Student: The target is an AraC family transcriptional regulator from Bacillales: MIDSSNFATMMQQFKADKFIGKRMRLSCFLKTKDVDTFSGMWMRVDNAFDDVLQFDNMSNRPIKGTTQWNRYTIVLDVPSESSVISFGVILTGQGIIWADQFRFEEVDKNVATTNLEIQTELLDEPVNLSFEEEIS

The starting nanobody is: EVQLVESGGGLVQAGGSLRLSCAASGFSFDIKSMTWYRQAPGKEREWVAAISKDGDTAYADSVKGRFTISRDNSKNTVYLQMNSLKPEDTAVYYCNVKLRDERGGTVAYWGQGTQVTVSS

The predicted pose of the binder on its target:
Amino acid sequence: MIDSSNFATMMQQFKADKFIGKRMRLSCFLKTKDVDTFSGMWMRVDNAFDDVLQFDNMSNRPIKGTTQWNRYTIVLDVPSESSVISFGVILTGQGIIWADQFRFEEVDKNVATTNLEIQTELLDEPVNLSFEEEIS
Amino acid sequence: EVQLVESGGGLVQAGGSLRLSCAASGFSFDIKSMTWYRQAPGKEREWVAAISKDGDTAYADSVKGRFTISRDNSKNTVYLQMNSLKPEDTAVYYCNVKLRDERGGTVAYWGQGTQVTVSS
């Protein structure tokens, strides 16, 4: 059970080595109560340099309000340069989320991925947080 | 608050050397990869070199054999040793870190940059 007023996550990470070249499905049962902003399951695949290669946080299908137990899935590829796979459950804002029966299994390439567009900032981060703004 | 402060740039003759530093704070430096980028006038920002939390390194082809990235976790600092500099290396050099945002995605943080000018 994850209960938070702002942001909370449960997370596990493991090496990608045994899964390279495979399409992997992460699934679990989720149940919610009074979720007002955003909740869901998430998964990402990173290379050794913290670059995201595959990612899904259910932001296009967020779980809100009060829901009964339902099974949710994420399907991502594990490219050859993968180093770390991470997954978990996220709750933003108010509410409660329960998770049970995680499964992580290889699926056929005919199963569609659920990968979301990655917000990798190669160009434009307008906020300079190095604290060297030209104040004056 | 995340801060990245680059230093060590300057004017140098072709064939010369410079060592850039990036002092970092506001995050767990020892478990994150650090990256150098550069941007020449009128061009897109380009990746230069990266170092993982475990010390593995990668370099752009244009700088291999001339640049060395390193880190000192006791000082929360990443370095770029630049040797055999060429006029083509003239650019603003930026330090970068990628952190997880509140929804599991990624937010990139950049320093203000340090100017490197290589004269012929």
């Amino acid at each position: 059970m994850i209960d938070s007023s702002n942001f909370a996550t449960m997370m596990q990470q493991f090496k990608a080595d045994k899964f390279i070249g495979k399409r992997m499905r992460l699934s679990c049962f989720l149940k919610t109560k009074d979720v007002d902003t955003f909740s869901g399951m998430w998964m990402r695949v990173d290379n050794a340099f913290d670059d995201v290669l595959q990612f899904d946080n259910m932001s296009n299908r967020p779980i809100k309000g009060t829901t009964q137990w339902n099974r949710y899935t994420i399907v991502l590829d594990v490219p050859s340069e993968s180093s770390v796979i991470s997954f978990g459950v996220i709750l933003t804002g108010q509410g409660i989320i329960w998770a049970d029966q995680f499964r992580f299994e290889e699926v056929d390439k005919n199963v569609a991925t659920t990968n979301l567009e990655i917000q990798t900032e190669l160009l434009d981060e307008p906020v300079n947080l190095s604290f060297e703004e030209e104040i004056s | 608050e995340v801060q990245l402060v680059e230093s060590g740039g300057g004017l140098v003759q072709a064939g010369g050397s410079l060592r850039l530093s990036c002092a970092a704070s506001g995050f767990s430096f020892d478990i994150k990869s650090m990256t150098w980028y550069r941007q020449a006038p009128g061009k897109e920002r380009e990746w230069v070199a990266a170092i993982s939390k475990d010390g593995d390194t990668a370099y752009a082809d244009s700088v291999k054999g001339r640049f060395t990235i390193s880190r000192d976790n006791s000082k929360n600092t990443v370095y770029l040793q630049m040797n055999s500099l060429k006029p083509e290396d003239t650019a603003v050099y930026y330090c970068n870190v990628k952190l997880r945002d509140e929804r599991g995605g990624t937010v990139a943080y950049w320093g203000q940059g340090t100017q490197v000018t290589v004269s012929s």

How does it sit?

Tutor: CDR1 and CDR2 gather around target Phe49, with binder Ser33 hydrogen-bonding to target Ala48 and Asp50. In CDR3, Lys98 forms a salt bridge with target Asp51, and the loop extends to target Arg44, Asn57 and Phe38. Numbering is sequential along each chain. All structures and binding effects here are computed, not measured.

Student: With that as the reference, what about Lys98 to Thr, Glu102 to Tyr and Arg103 to Ile?

Tutor: The variant is predicted to bind far worse. It removes the charge paired with target Asp51 and replaces side chains resting on target Phe7, Phe38 and Ile90. No reliable pose emerges to show new contacts.

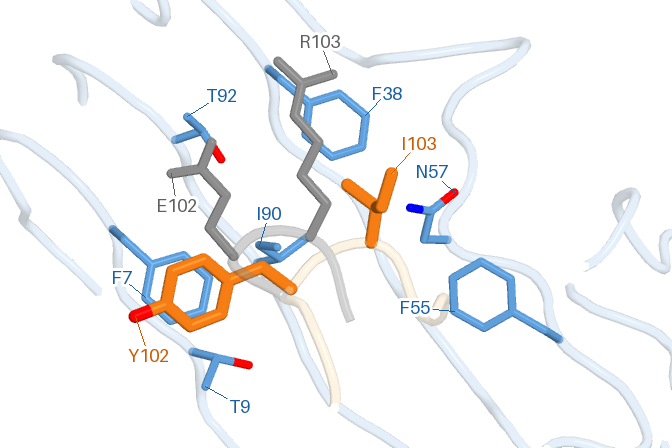
Glu102 to Tyr and Arg103 to Ile overlaid on the earlier pose near target Phe7 and Phe38, with old side chains gray, new ones orange and target residues blue. These views use one predicted model apiece and draw its polar contacts as dashes; the text goes by what most predictions agree on, which may be fewer bonds.

Student: And Ser33 to Gly, Ala58 to Ser and Asp101 to Thr?

Tutor: The modelled interface deteriorates sharply, and placement becomes uncertain. Glycine lacks Ser33's hydrogen-bonding hydroxyl, while Ser58 adds polarity where alanine meets target Phe49. Either could matter; binder Asp101 has no steady contact to lose.

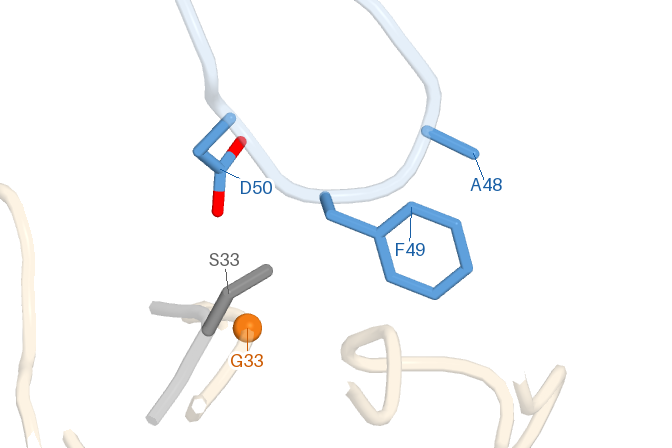
Ser33 to Gly beside target Ala48, Phe49 and Asp50.

Student: What about Ser33 to Arg, Gly105 to Thr and Ala108 to Ile?

Tutor: That design is much less likely to bind, by the model. Arginine may crowd the target's Ala48 to Asp50 loop, though there is no dependable pose to check. Binder positions 105 and 108 have little or no contact in the reference.

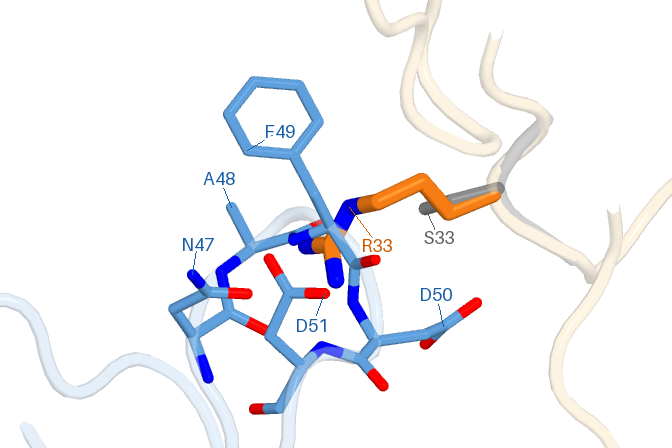
Ser33 to Arg overlaid on the earlier pose near target Phe49 and Asp50.

Student: How do Ala58 to Phe, Arg103 to Leu and Thr106 to Tyr fare?

Tutor: They are expected to reduce affinity greatly. Rings replace small residues against target Phe49 and Arg44, so crowding is plausible, but the new arrangement is unresolved.

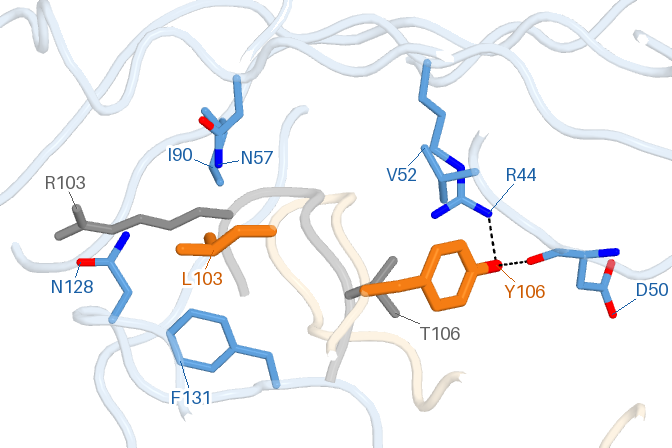
Arg103 to Leu and Thr106 to Tyr, with target Arg44, Val52 and Asn57.

Student: Suppose the edits are Lys98 to Asn, Gly105 to Leu and Thr106 to Val?

Tutor: Binding is predicted to be far worse, with no settled pose. Asparagine cannot keep the salt bridge to target Asp51, and valine lacks threonine's hydroxyl for bonding to target Arg44.

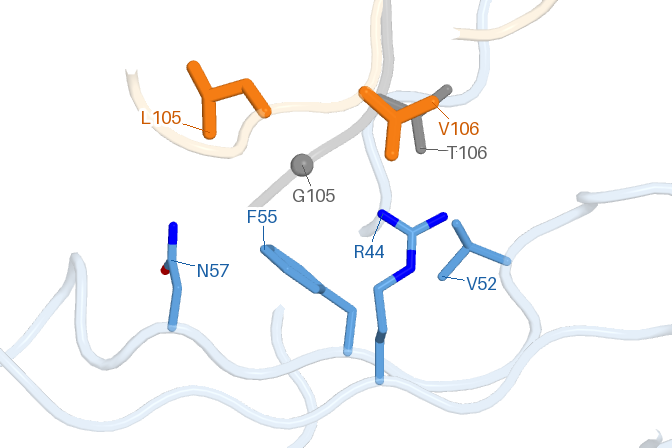
Gly105 to Leu and Thr106 to Val overlaid on the earlier pose near target Arg44 and Phe55.

Student: And Ser33 to Met, Gly105 to Trp and Ala108 to His?

Tutor: These are predicted to impair binding severely. All add bulk, including at 33, against the target's Phe49 loop, and at 105, which grazes target Arg44 and Phe55. Without a trustworthy pose, lack of room remains a guess.

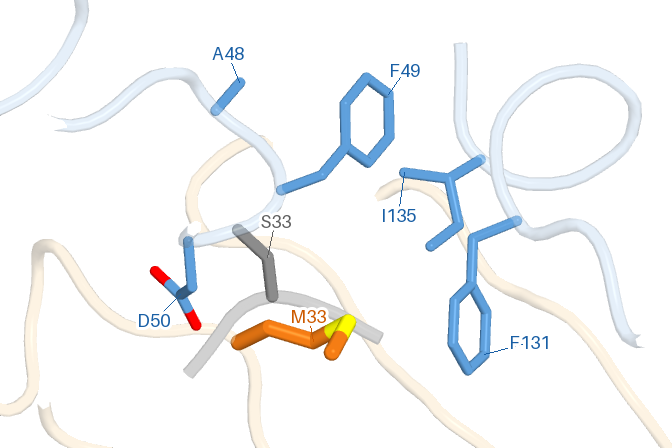
Ser33 to Met, with target Ala48, Phe49 and Asp50.

Student: What follows from Ser52 to Pro, Arg100 to Ile and Thr106 to Leu?

Tutor: The modelled interface deteriorates badly, leaving no clear placement. Removing Arg100's charge near target Arg44 should ease repulsion, but the edits also alter contacts with target Met11 and Phe49 and remove Thr106's hydrogen bond. Proline might distort CDR2.

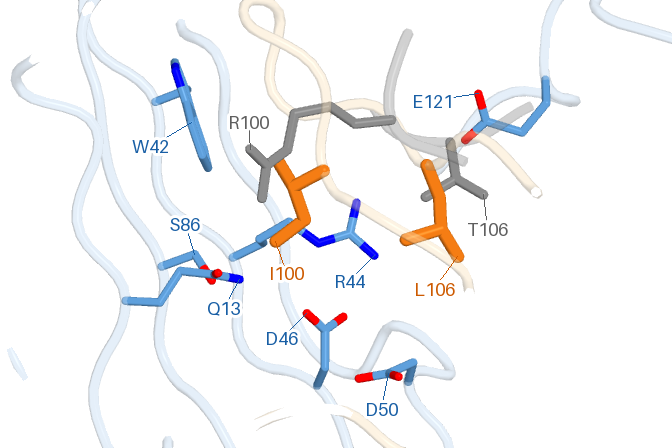
Arg100 to Ile and Thr106 to Leu, with target Trp42, Arg44 and Asp46.

Student: What about Lys32 to Arg and Asp56 to Glu?

Tutor: This pair is predicted to improve binding and enters the reference. Arg32 turns a marginal contact with target Asp50 into a salt bridge, and Glu56 lies against target Phe49, which aspartate only brushes. Longer reach may explain both. The pose also shifts, pairing binder Arg100 with target Asp46.

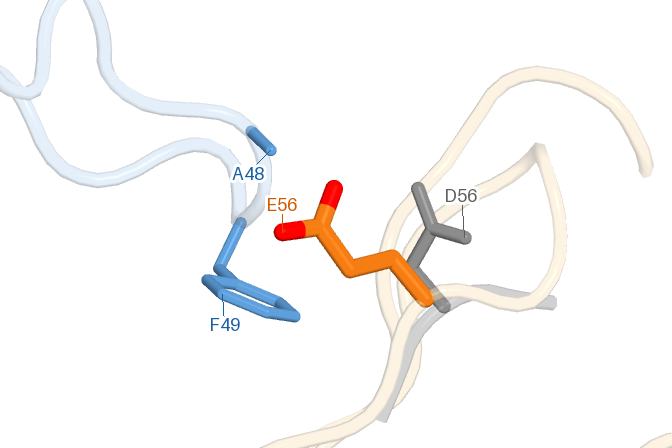
Asp56 to Glu beside target Ala48 and Phe49.

Student: And Ser33 to Pro, Ile51 to Gly and Gly104 to Arg?

Tutor: By the model, this variant is far less likely to bind, and its position is unclear. Binder residues 33 and 104 use their backbones to bond to target Asp50 and Arg44; proline and arginine could disturb that geometry. Ile51 hardly meets the target but may support the nanobody's fold.

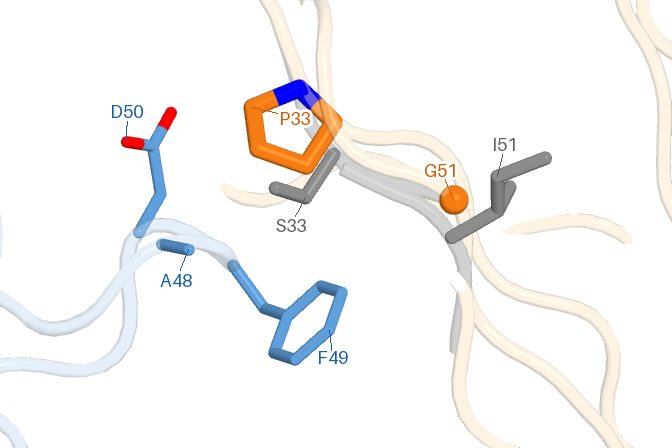
Ser33 to Pro and Ile51 to Gly, with target Phe49 and Asp50.

Student: How about Ser33 to Ala, Thr106 to Leu and Val107 to Glu?

Tutor: Together they are expected to enhance affinity, giving a new reference. In a shifted pose, Ala33 loses the hydrogen bond to target Ala48 but keeps its packing and its backbone bond to target Asp50. Leu106 settles against target Arg44, Asp50 and Val52, where threonine by now makes scant contact, so fuller packing may help. Glu107, like valine, has no steady partner.

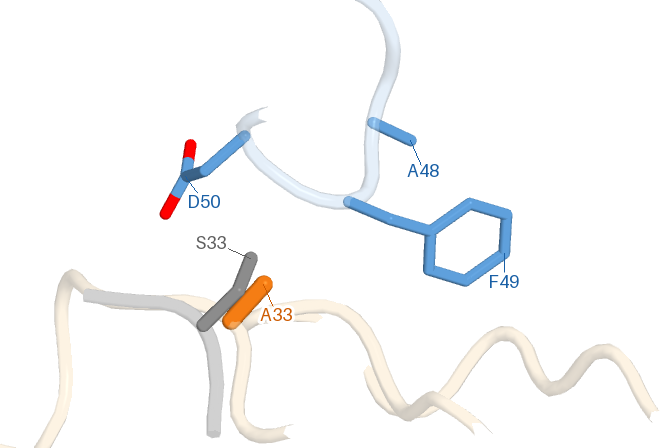
Ser33 to Ala beside target Ala48, Phe49 and Asp50.

Student: What do Thr57 to Asn and Arg100 to Phe do?

Tutor: The design is predicted to bind worse. As the pose moves, Phe100 keeps target Met11 and adds Thr9 and Trp42, while binder residue 57 still only skims target Phe49. These contacts don't explain the decline.

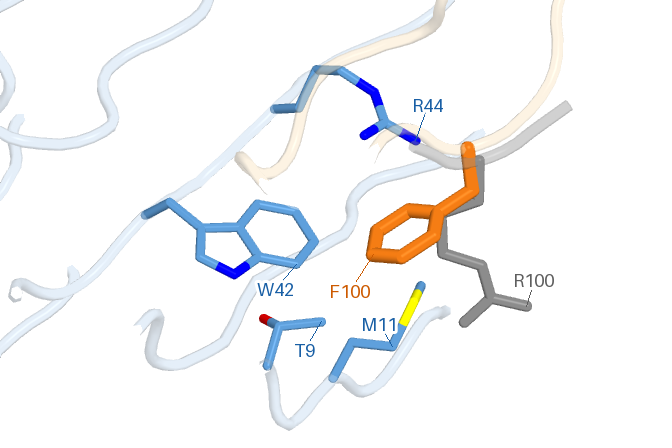
Arg100 to Phe, with target Thr9, Met11 and Trp42.

Student: And Glu102 to Arg, Arg103 to Tyr and Gly104 to Pro?

Tutor: They are expected to reduce affinity. Tyr103 gains packing against target residues including Phe7, Trp42 and Ile90, and the backbones of Arg102 and Pro104 bond to target Arg44. However, the binder shifts, drawing Arg100 off target Met11 and Leu106 off target Arg44, which may outweigh the gains.

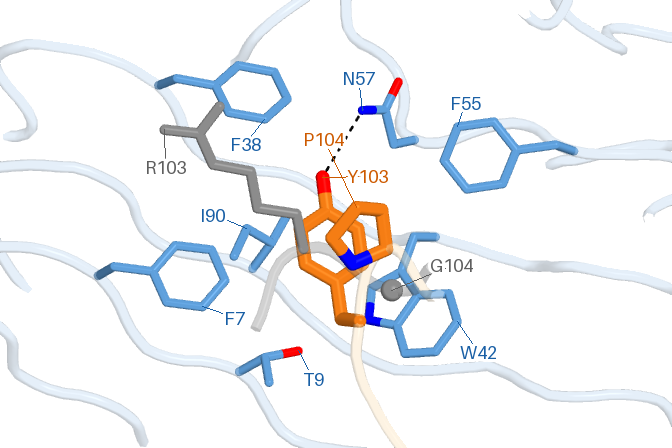
Arg103 to Tyr and Gly104 to Pro, with target Phe7, Trp42 and Asn57.

Student: What about Glu56 to Ser, Arg100 to Tyr and Leu106 to Thr?

Tutor: Predicted binding is essentially unchanged, so the reference stays. Packing thins at binder positions 56 and 106, but Tyr100 hydrogen-bonds to target Gln13, Asp46 and Ser86, and Thr106 to target Arg44. Gains and losses in this altered pose may cancel.

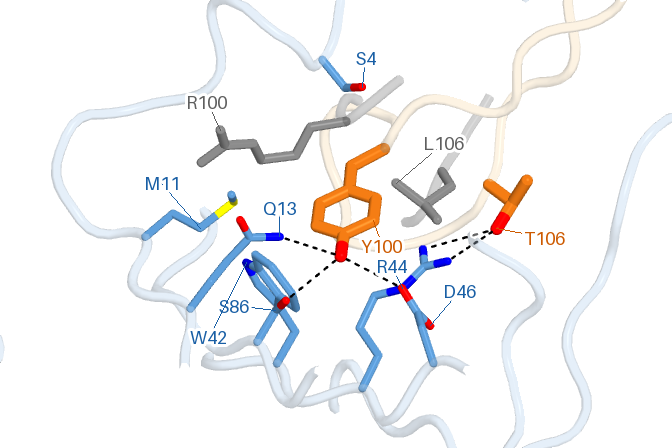
Arg100 to Tyr and Leu106 to Thr, with target Gln13, Arg44, Asp46 and Ser86.

Student: How does a round with Gly104 to Phe and Leu106 to Trp go?

Tutor: The modelled interface deteriorates greatly. Phe104 loses glycine's backbone bond to target Arg44 and only grazes target Phe55 and Ile118. Trp106 keeps target Val52 and reaches Thr120, but leaves Arg44 and Asp50. The rings may be displacing CDR3.

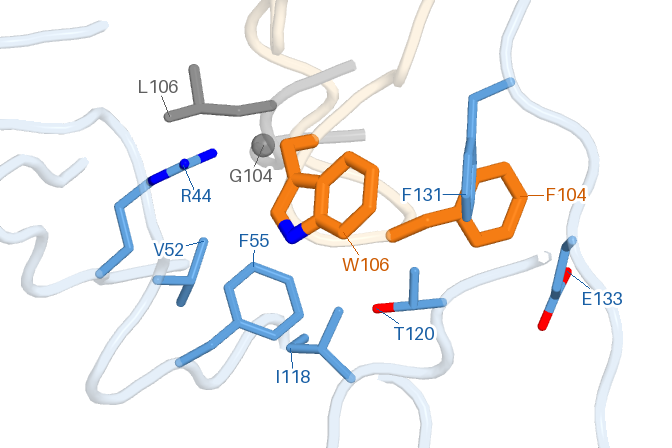
Gly104 to Phe and Leu106 to Trp, with target Arg44, Val52 and Phe55.

Student: And Ala50 to Leu with Leu106 to Ile?

Tutor: That pair is predicted to bind far worse and yields no credible pose. Leu50 may be too large against target Phe49, or isoleucine's earlier branching may fit poorly by target Arg44 and Val52; this round cannot separate them.

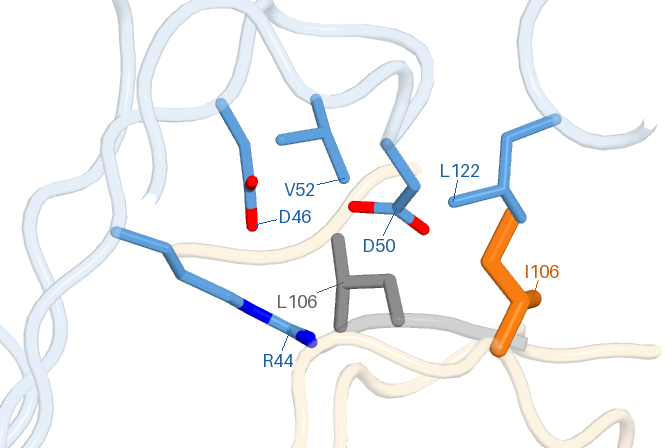
Leu106 to Ile, with target Arg44, Asp50 and Val52.

Student: What about Ile31 to Thr, Glu102 to Arg and Arg103 to Leu?

Tutor: These are predicted to improve binding and join the reference. Leu103 keeps the backbone bond to target Asn57 and adds packing against target Phe38, a plausible hydrophobic gain. Binder residue 102 trades a faint contact with target Ile90 for one with Phe7, and residue 31 still has no steady contact.

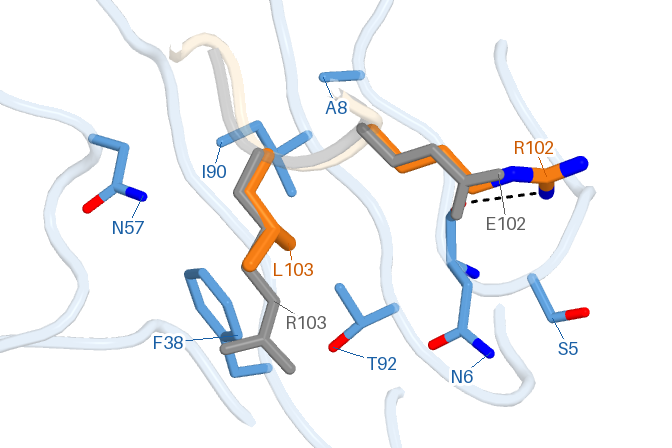
Glu102 to Arg and Arg103 to Leu, with target Phe38, Asn57 and Ile90.

Student: Which design is best overall?

Tutor: This reference, predicted to bind far better than the start. It carries Thr31, Arg32, Ala33, Glu56, Arg102, Leu103, Leu106 and Glu107: EVQLVESGGGLVQAGGSLRLSCAASGFSFDTRAMTWYRQAPGKEREWVAAISKDGETAYADSVKGRFTISRDNSKNTVYLQMNSLKPEDTAVYYCNVKLRDRLGGLEAYWGQGTQVTVSS

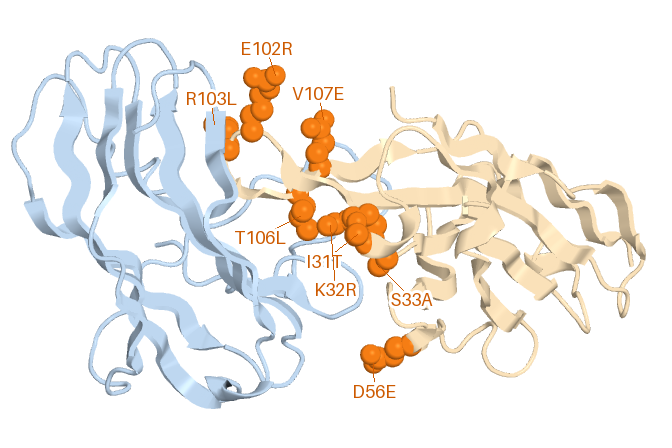
The final complex, with the target pale blue, the binder pale orange and side chains that differ from the start as orange spheres.

Student: What does this target want from a binder?

Tutor: The predictions favor surrounding target Phe49 with small binder residues, Ala33, Ala50, Ser52 and Ala58, plus the longer Glu56. Positive Arg32 and Lys98 complement target Asp50 and Asp51. In CDR3, they favor leucine at 103 against target Phe38 and at 106 against target Arg44 and Val52, with backbone bonds from Leu103 to target Asn57 and Gly104 to target Arg44.

They disfavor designs that put bulk at binder positions 33, 50, 58 or 105, replace Gly104 or lose Lys98, and extra aromatic contacts at 100 or 103 bring no net predicted gain. Because the edits come in groups, each preference is an inference: both favored leucines also appear in variants predicted to bind far worse.